Q: Which surface of the target does the binder cover?

A: The target is a TfoX N-terminal domain-containing protein from Verrucomicrobiota, possibly just one domain of it. The binder, a nanobody, covers a patch of helices, loops and strands where hydrophobic side chains lie among glutamates.

Q: These are the sequences, numbered sequentially rather than by an antibody scheme.

Target: MRELFATRAAVVHPFAWVIEPLENEPTLVVRSMFGGKAVYLHGRFVLYLTAKTEPWCGVLVPTLREHHASLVGDRPELREHSILGKWLYLPESAATFERDAGWLVTRVRARDPRIGIEPRQKARRANQRRPHSRKQG

Starting nanobody: EVQLVESGGGQVETGGSLRLSCQASGSISSINRPAWFRQRPGKEREFVATINSRTGFTTYGSSVKGRFTISRDNAKSTVYLQMNSLKPEDTAVYYCYAFKSGSYSWGQGTQVTVSS

The predicted pose of the binder on its target:
Amino acid sequence: MRELFATRAAVVHPFAWVIEPLENEPTLVVRSMFGGKAVYLHGRFVLYLTAKTEPWCGVLVPTLREHHASLVGDRPELREHSILGKWLYLPESAATFERDAGWLVTRVRARDPRIGIEPRQKARRANQRRPHSRKQG
Amino acid sequence: EVQLVESGGGQVETGGSLRLSCQASGSISSINRPAWFRQRPGKEREFVATINSRTGFTTYGSSVKGRFTISRDNAKSTVYLQMNSLKPEDTAVYYCYAFKSGSYSWGQGTQVTVSS
């Protein structure tokens, strides 16, 4: 209840304006992470705001590679992140950064299934220390 | 280092207008996306407006959209906030804010008081 939304009210970041339209969403949670802001809505990790040097200056979009083509088709300034290649990236330097960031937030509020990942999956994969590249064949 | 100095605050009646200014020191290299934030009594700081210095594209918080206009004068290294149709809810300390290369700078703030 109030604790879940109090964290969101304290967001001070150069791109905090991006998530302004989400301010009244009861499931919004914003956490500091790696010097940026991780944005969760409806229990999913949906956006990451970062304001450092490239490739960490803009909005990262947690997603799966299968969604890249359709999301980039909708907003051509999105691109694969050069370090986190499974995620898409909207750099601050994009000519349409503000409009595209607004579009992302509209899709996030609408629960677009192409945007966001489950944070709980990280715990399962951390326990599943698999494989290893084994040479068989 | 960038220092930011706000001015133009004061008292005004509901429905009135004020124009805030933010002047930057070290102006040429530091301010790519100047912004205004405000802190209302008993509340945390909240976003008001920002302008892309390169393109001129503007973005506003929902509570001020349509009433406030941000602008920039590059030659004077100054950012303005024109506030029209003011309401008592706009009473706050208004802060100029700048970001450069992972560093953030705040001005000292200027008080705006809107009386009913």

What kind of evidence is there?

A: Both the structures and the outcomes are computed, with each interface judged from a prediction rather than measured. Every candidate mutates the incumbent, the best nanobody so far, and is compared with it.

Q: What does Thr59→Phe do in CDR2, where the threonine touches the target's Trp17?

A: Predicted affinity rises, and this candidate becomes the incumbent. Phe59 keeps Trp17 and reaches the target's Glu20 and Pro21, so the ring probably covers helix surface that threonine leaves exposed.

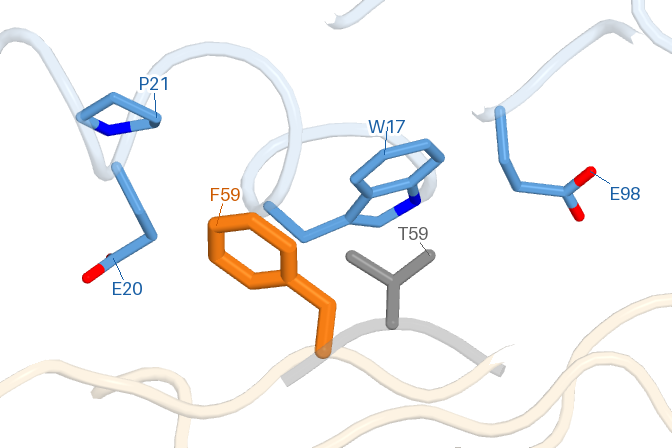
Thr59→Phe beside the target's Trp17, Glu20, Pro21 and Glu98, with the old side chain gray, the new one orange and target residues blue. Here and below, any dashes link polar atoms that lie close in one sampled model; a bond that most other predictions lack is treated as absent in the text.

Q: Gly102 in CDR3 grazes the target's Ala51, Lys52 and Cys57. What about Gly102→Thr?

A: Predicted affinity falls. Thr102 finds no lasting contact, while the binder's Arg33 and Phe99 lose packing against the target's Glu92 and Cys57, respectively. A side chain here may hinder the loop's close approach.

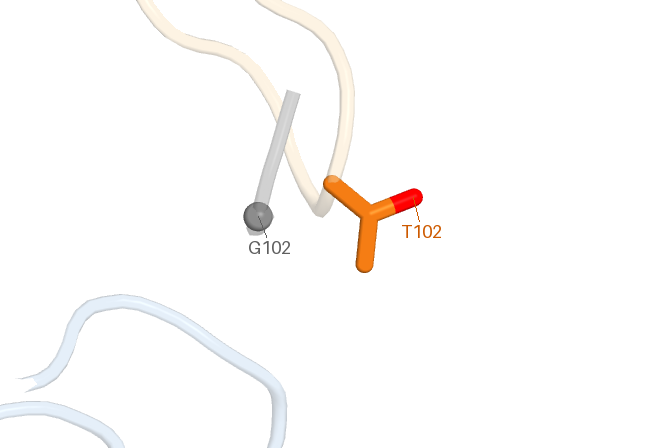
Gly102→Thr, with the old binder overlaid on the new pose and no target residue near enough to draw.

Q: Phe99 in CDR3 sits among the target's Pro14, Phe15, Ala51, Cys57 and Glu92. How does Phe99→Trp fare?

A: It raises predicted affinity and is carried forward. Trp99 keeps those neighbours except Glu92 and hydrogen-bonds to the Ala51 backbone. The indole likely suits this site by combining a broad hydrophobic face with an NH donor.

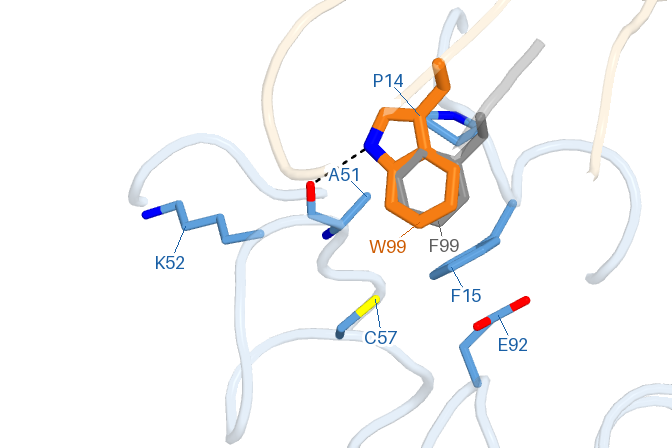
Phe99→Trp among the target's Pro14, Phe15, Ala51, Lys52, Cys57 and Glu92.

Q: And Phe57→Leu/Tyr104→Phe? Phe57 in CDR2 rests against the target's Trp17 and Glu98, while Tyr104 in CDR3 has no stable contact in the incumbent.

A: The pair lowers predicted affinity. Leu57 retains only Glu98, Phe104 stays unengaged, and the binder's Phe59 trades Glu20 and Pro21 for Glu98. Weaker helix packing is plausible, though neither mutation is isolated.

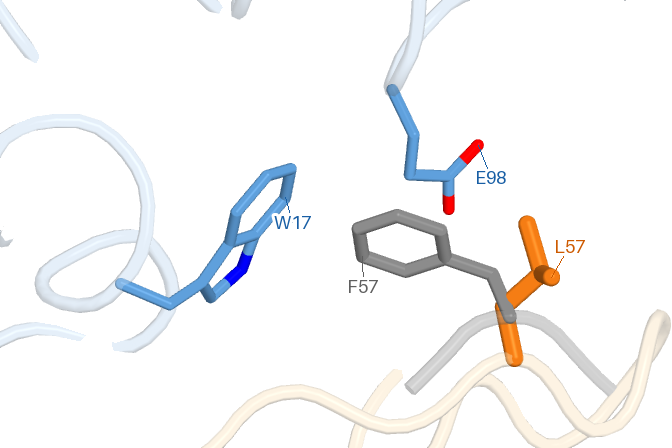
Phe57→Leu near the target's Trp17 and Glu98.

Q: What happens with Phe57→Met/Gly102→Ser? Phe57 has the same partners, and Gly102 now shares a backbone hydrogen bond with the target's Ala51.

A: Predicted affinity falls, so the incumbent stays. Met57 misses Trp17, Phe59 shifts as before, and Ser102 loses the bond, merely brushing the target's Ala51 and Lys52. Either mutation could be responsible.

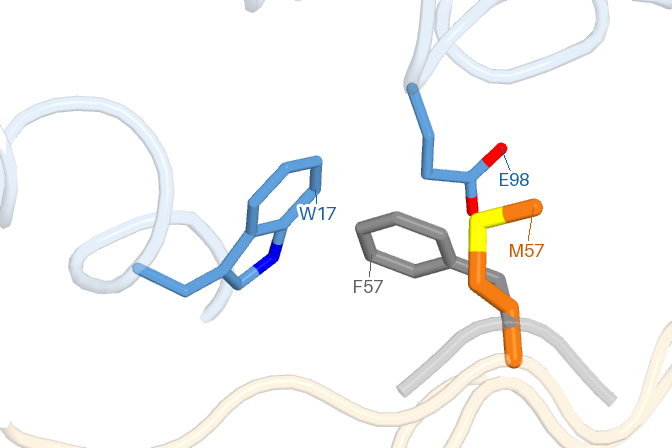
Phe57→Met near the target's Trp17 and Glu98.

Q: Phe59 lies across the target's Trp17, Glu20 and Pro21. What does Phe59→Trp give?

A: A fall in predicted affinity. Trp59 touches the same residues, so the contacts do not explain it. The larger ring may simply fit less comfortably.

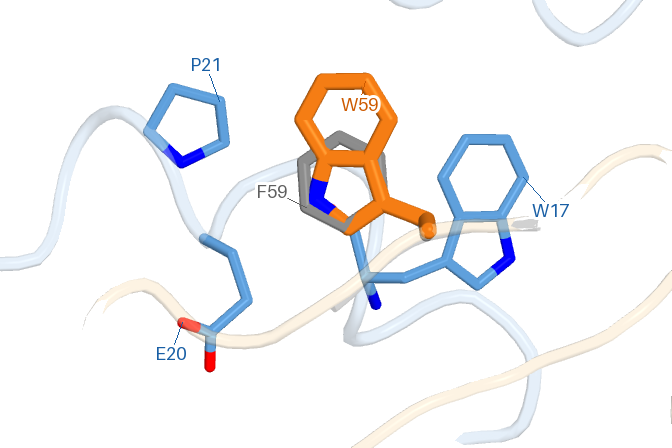
Phe59→Trp against the target's Trp17, Glu20 and Pro21.

Q: How about Ser53→Leu/Phe59→Thr in CDR2? Ser53 has no regular partner, and Phe59 spans that same helix patch.

A: Predicted affinity falls sharply. Leu53 gains nothing, Thr59 reaches only the target's Trp17, and the binder's Phe57 loses Trp17. Undoing the earlier gain at position 59 probably matters, though the leucine may add to the cost.

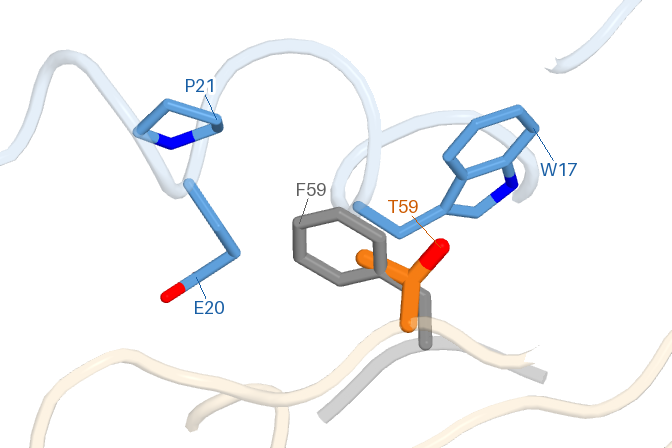
Phe59→Thr beside the target's Trp17, Glu20 and Pro21.

Q: In CDR3, Ser101 skims the target's Lys52 and Thr53, and Tyr104 remains unengaged. What comes of Ser101→Pro/Tyr104→Glu?

A: Predicted affinity rises, and both mutations join the incumbent. Pro101 settles against the target's Cys57, and the binder's Arg33 picks up the target's Phe15. Glu104 has no persistent contact. Proline may stiffen the loop usefully, but the credit cannot be divided.

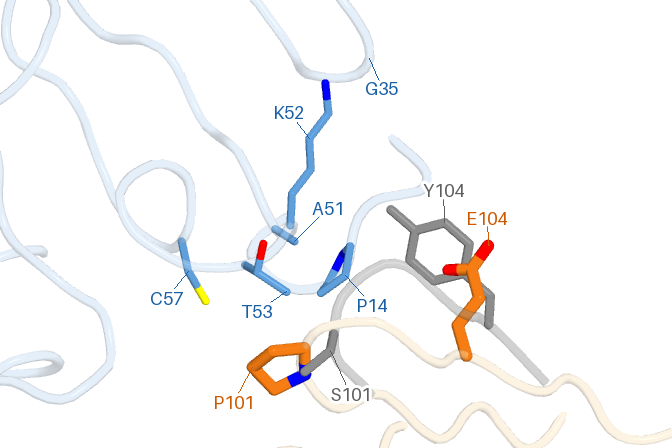
Ser101→Pro/Tyr104→Glu with the target's Pro14, Gly35, Ala51, Lys52, Thr53 and Cys57.

Q: Asn52 in CDR2 hydrogen-bonds to the target's Glu98, and Tyr97 in CDR3 leans on the target's Pro14. What about Asn52→Phe/Tyr97→Trp?

A: There is a large fall in predicted affinity. Phe52 touches Trp17 and Glu98 but cannot make the hydrogen bond, while Trp97 keeps Pro14. The binder's Arg33 loses its salt bridge to Glu92, although its Arg54 gains one to Glu98. The added bulk may disturb this polar network.

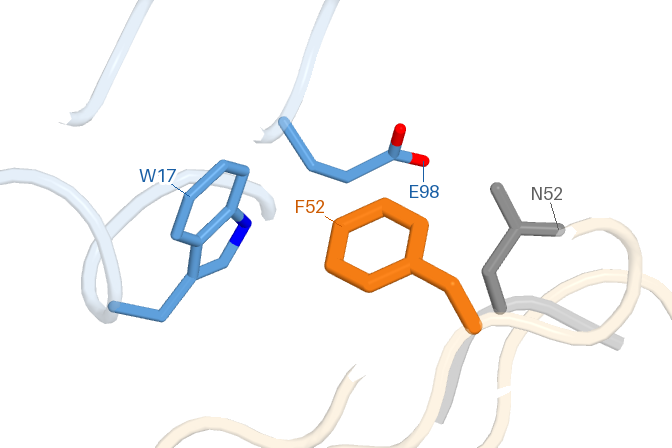
Asn52→Phe near the target's Trp17 and Glu98.

Q: And Thr50→Phe/Phe57→Lys in CDR2? Both old residues touch the target's Trp17, and Phe57 also meets Glu98.

A: Predicted affinity falls steeply. Phe50 keeps Trp17, but Lys57 holds on to nothing, despite the nearby glutamate. The binder's Arg33 also loses the target's Phe15 and Phe97. Crowding at position 50, the missing ring at 57, or both could explain it.

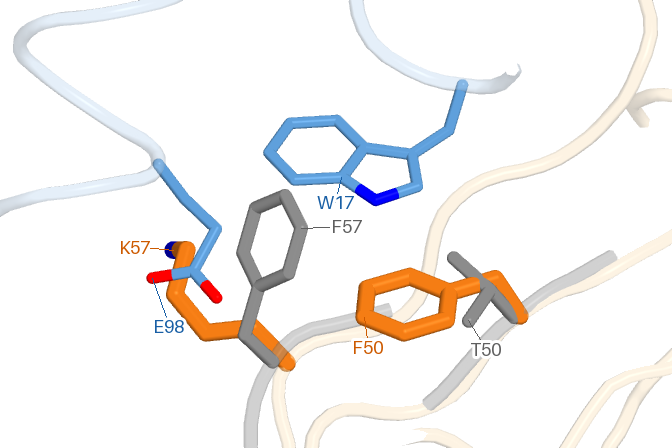
Thr50→Phe/Phe57→Lys near the target's Trp17 and Glu98.

Q: In CDR1, Asn32 only just reaches the target's Glu92, and Pro34 makes no sustained contact. What does Asn32→Arg/Pro34→Arg do?

A: It raises predicted affinity, giving a new incumbent. Arg32 forms a salt bridge with Glu92, while Arg34 has no lasting partner. The binder's Gly102 gains backbone hydrogen bonds with the target's Ala51 and Lys52. Charge pairing or a resettled backbone might be responsible.

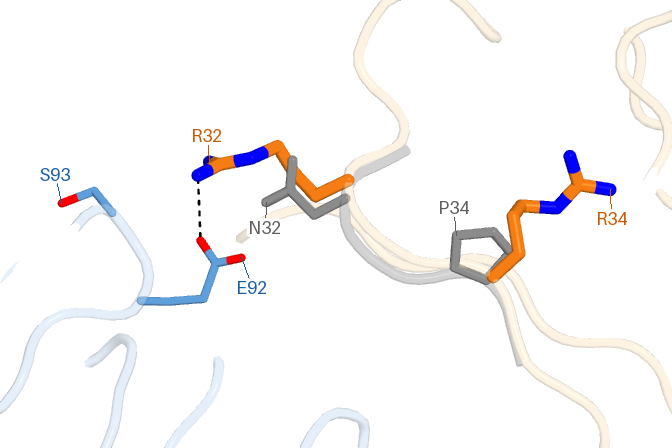
Asn32→Arg/Pro34→Arg near the target's Glu92 and Ser93.

Q: With Phe57 against the target's Trp17 and Glu98, and Gly102 making those backbone bonds, how does Phe57→Val/Gly102→Arg compare?

A: Predicted affinity falls. Val57 drops out of contact, and Arg102 touches the target's Thr53 instead of making the bonds. The binder's Arg33 loses its Glu92 salt bridge. This fits a preference for both original residues without separating their effects.

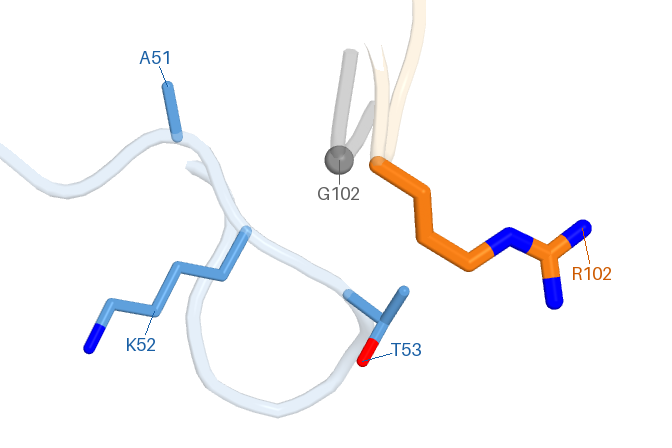
Gly102→Arg beside the target's Ala51, Lys52 and Thr53.

Q: Arg32 is salt-bridged to the target's Glu92. What about Arg32→Asn alone?

A: Predicted affinity is about unchanged, and the incumbent keeps Arg32. Asn32 hydrogen-bonds to Glu92, so the salt bridge seems dispensable. That points to Pro34→Arg as the source of the earlier gain, perhaps through an indirect effect on the binder's shape.

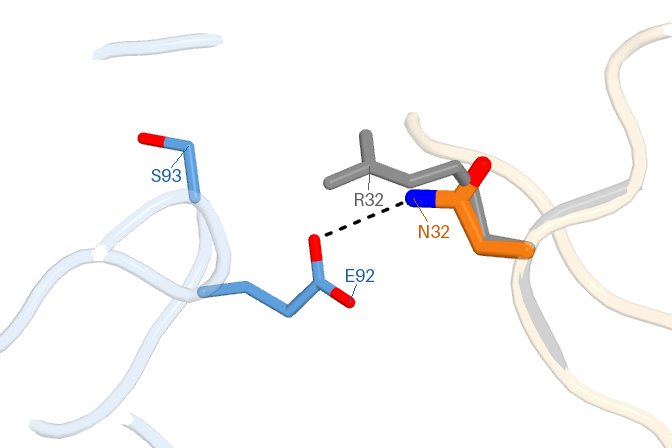
Arg32→Asn near the target's Glu92 and Ser93.

Q: Trp99 touches the target's Pro14, Phe15, Ala51, Cys57 and Glu92, and bonds to the Ala51 backbone. What happens with Trp99→Ile?

A: Predicted affinity falls a long way. The complex cannot be placed reliably, so any new contacts are uncertain. Isoleucine has neither the flat ring nor the donor, and probably leaves the site underfilled.

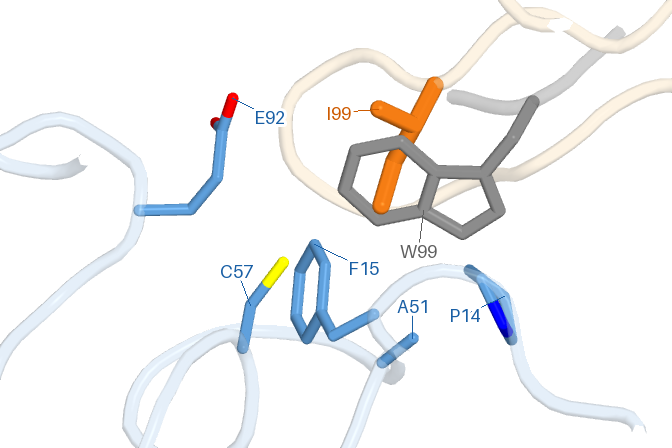
Trp99→Ile with the target's Pro14, Phe15, Ala51, Cys57 and Glu92.

Q: And Trp99→Phe, from those same contacts?

A: That lowers predicted affinity, though less severely. Phe99 keeps the hydrophobic neighbours but loses Glu92 and the hydrogen bond, and the binder's Gly102 also loses its bond to Ala51. A ring appears to hold the site, with the indole securing it further.

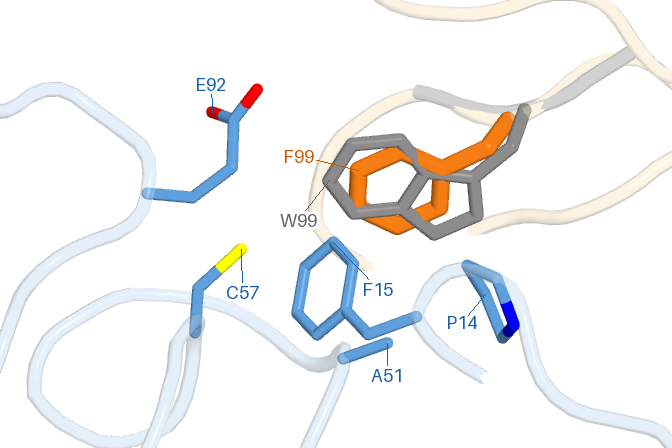
Trp99→Phe among the target's Pro14, Phe15, Ala51, Cys57 and Glu92.

Q: Phe59 covers the target's Trp17, Glu20 and Pro21, and Pro101 meets the target's Cys57. How does Phe59→Val/Pro101→Leu fare?

A: Predicted affinity falls markedly. Val59 touches Trp17 and Glu98 but misses Glu20 and Pro21, while Leu101 only glances off Lys52 and Cys57. The binder's Arg33 loses its Glu92 salt bridge. Reduced helix coverage and a looser CDR3 may both contribute.

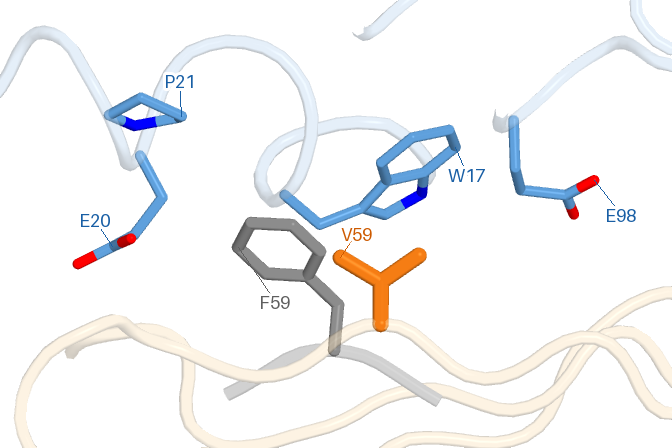
Phe59→Val near the target's Trp17, Glu20, Pro21 and Glu98.

Q: Which design is best overall?

A: The incumbent carrying Asn32→Arg/Pro34→Arg/Thr59→Phe/Phe99→Trp/Ser101→Pro/Tyr104→Glu. Its predicted affinity is far above the start's, and its interface is modelled with confidence.

Final nanobody: EVQLVESGGGQVETGGSLRLSCQASGSISSIRRRAWFRQRPGKEREFVATINSRTGFTFYGSSVKGRFTISRDNAKSTVYLQMNSLKPEDTAVYYCYAWKPGSESWGQGTQVTVSS

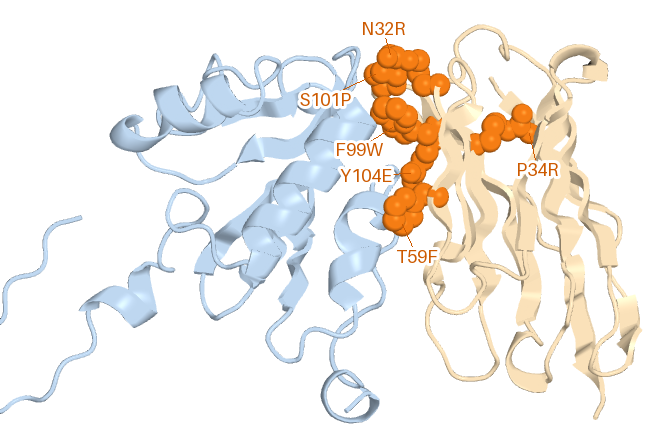
The final complex, with the target pale blue, the binder pale orange and side chains that differ from the start as orange spheres.

Q: What does this target want from a binder?

A: The predictions most clearly favor tryptophan at binder position 99, beside the target's Pro14, Phe15 and Ala51, and phenylalanine at 59, across its Trp17, Glu20 and Pro21. They also favor glycine at 102, whose backbone pairs with the target's strand.

Evidence from combined mutations supports keeping the binder's Phe57 and small Thr50 against Trp17, Asn52 as a donor to Glu98, and Pro101 against Cys57. The binder's Arg33, never mutated, bridges the target's Glu92 and Glu98. Position 32 accepts arginine or asparagine, and Arg34 seems to help indirectly.

The predictions argue against a side chain at 102, a smaller residue at 99, and either shrinking or enlarging the ring at 59. Less certainly, they disfavor removing the ring at 57 or adding bulk at 50 and 52.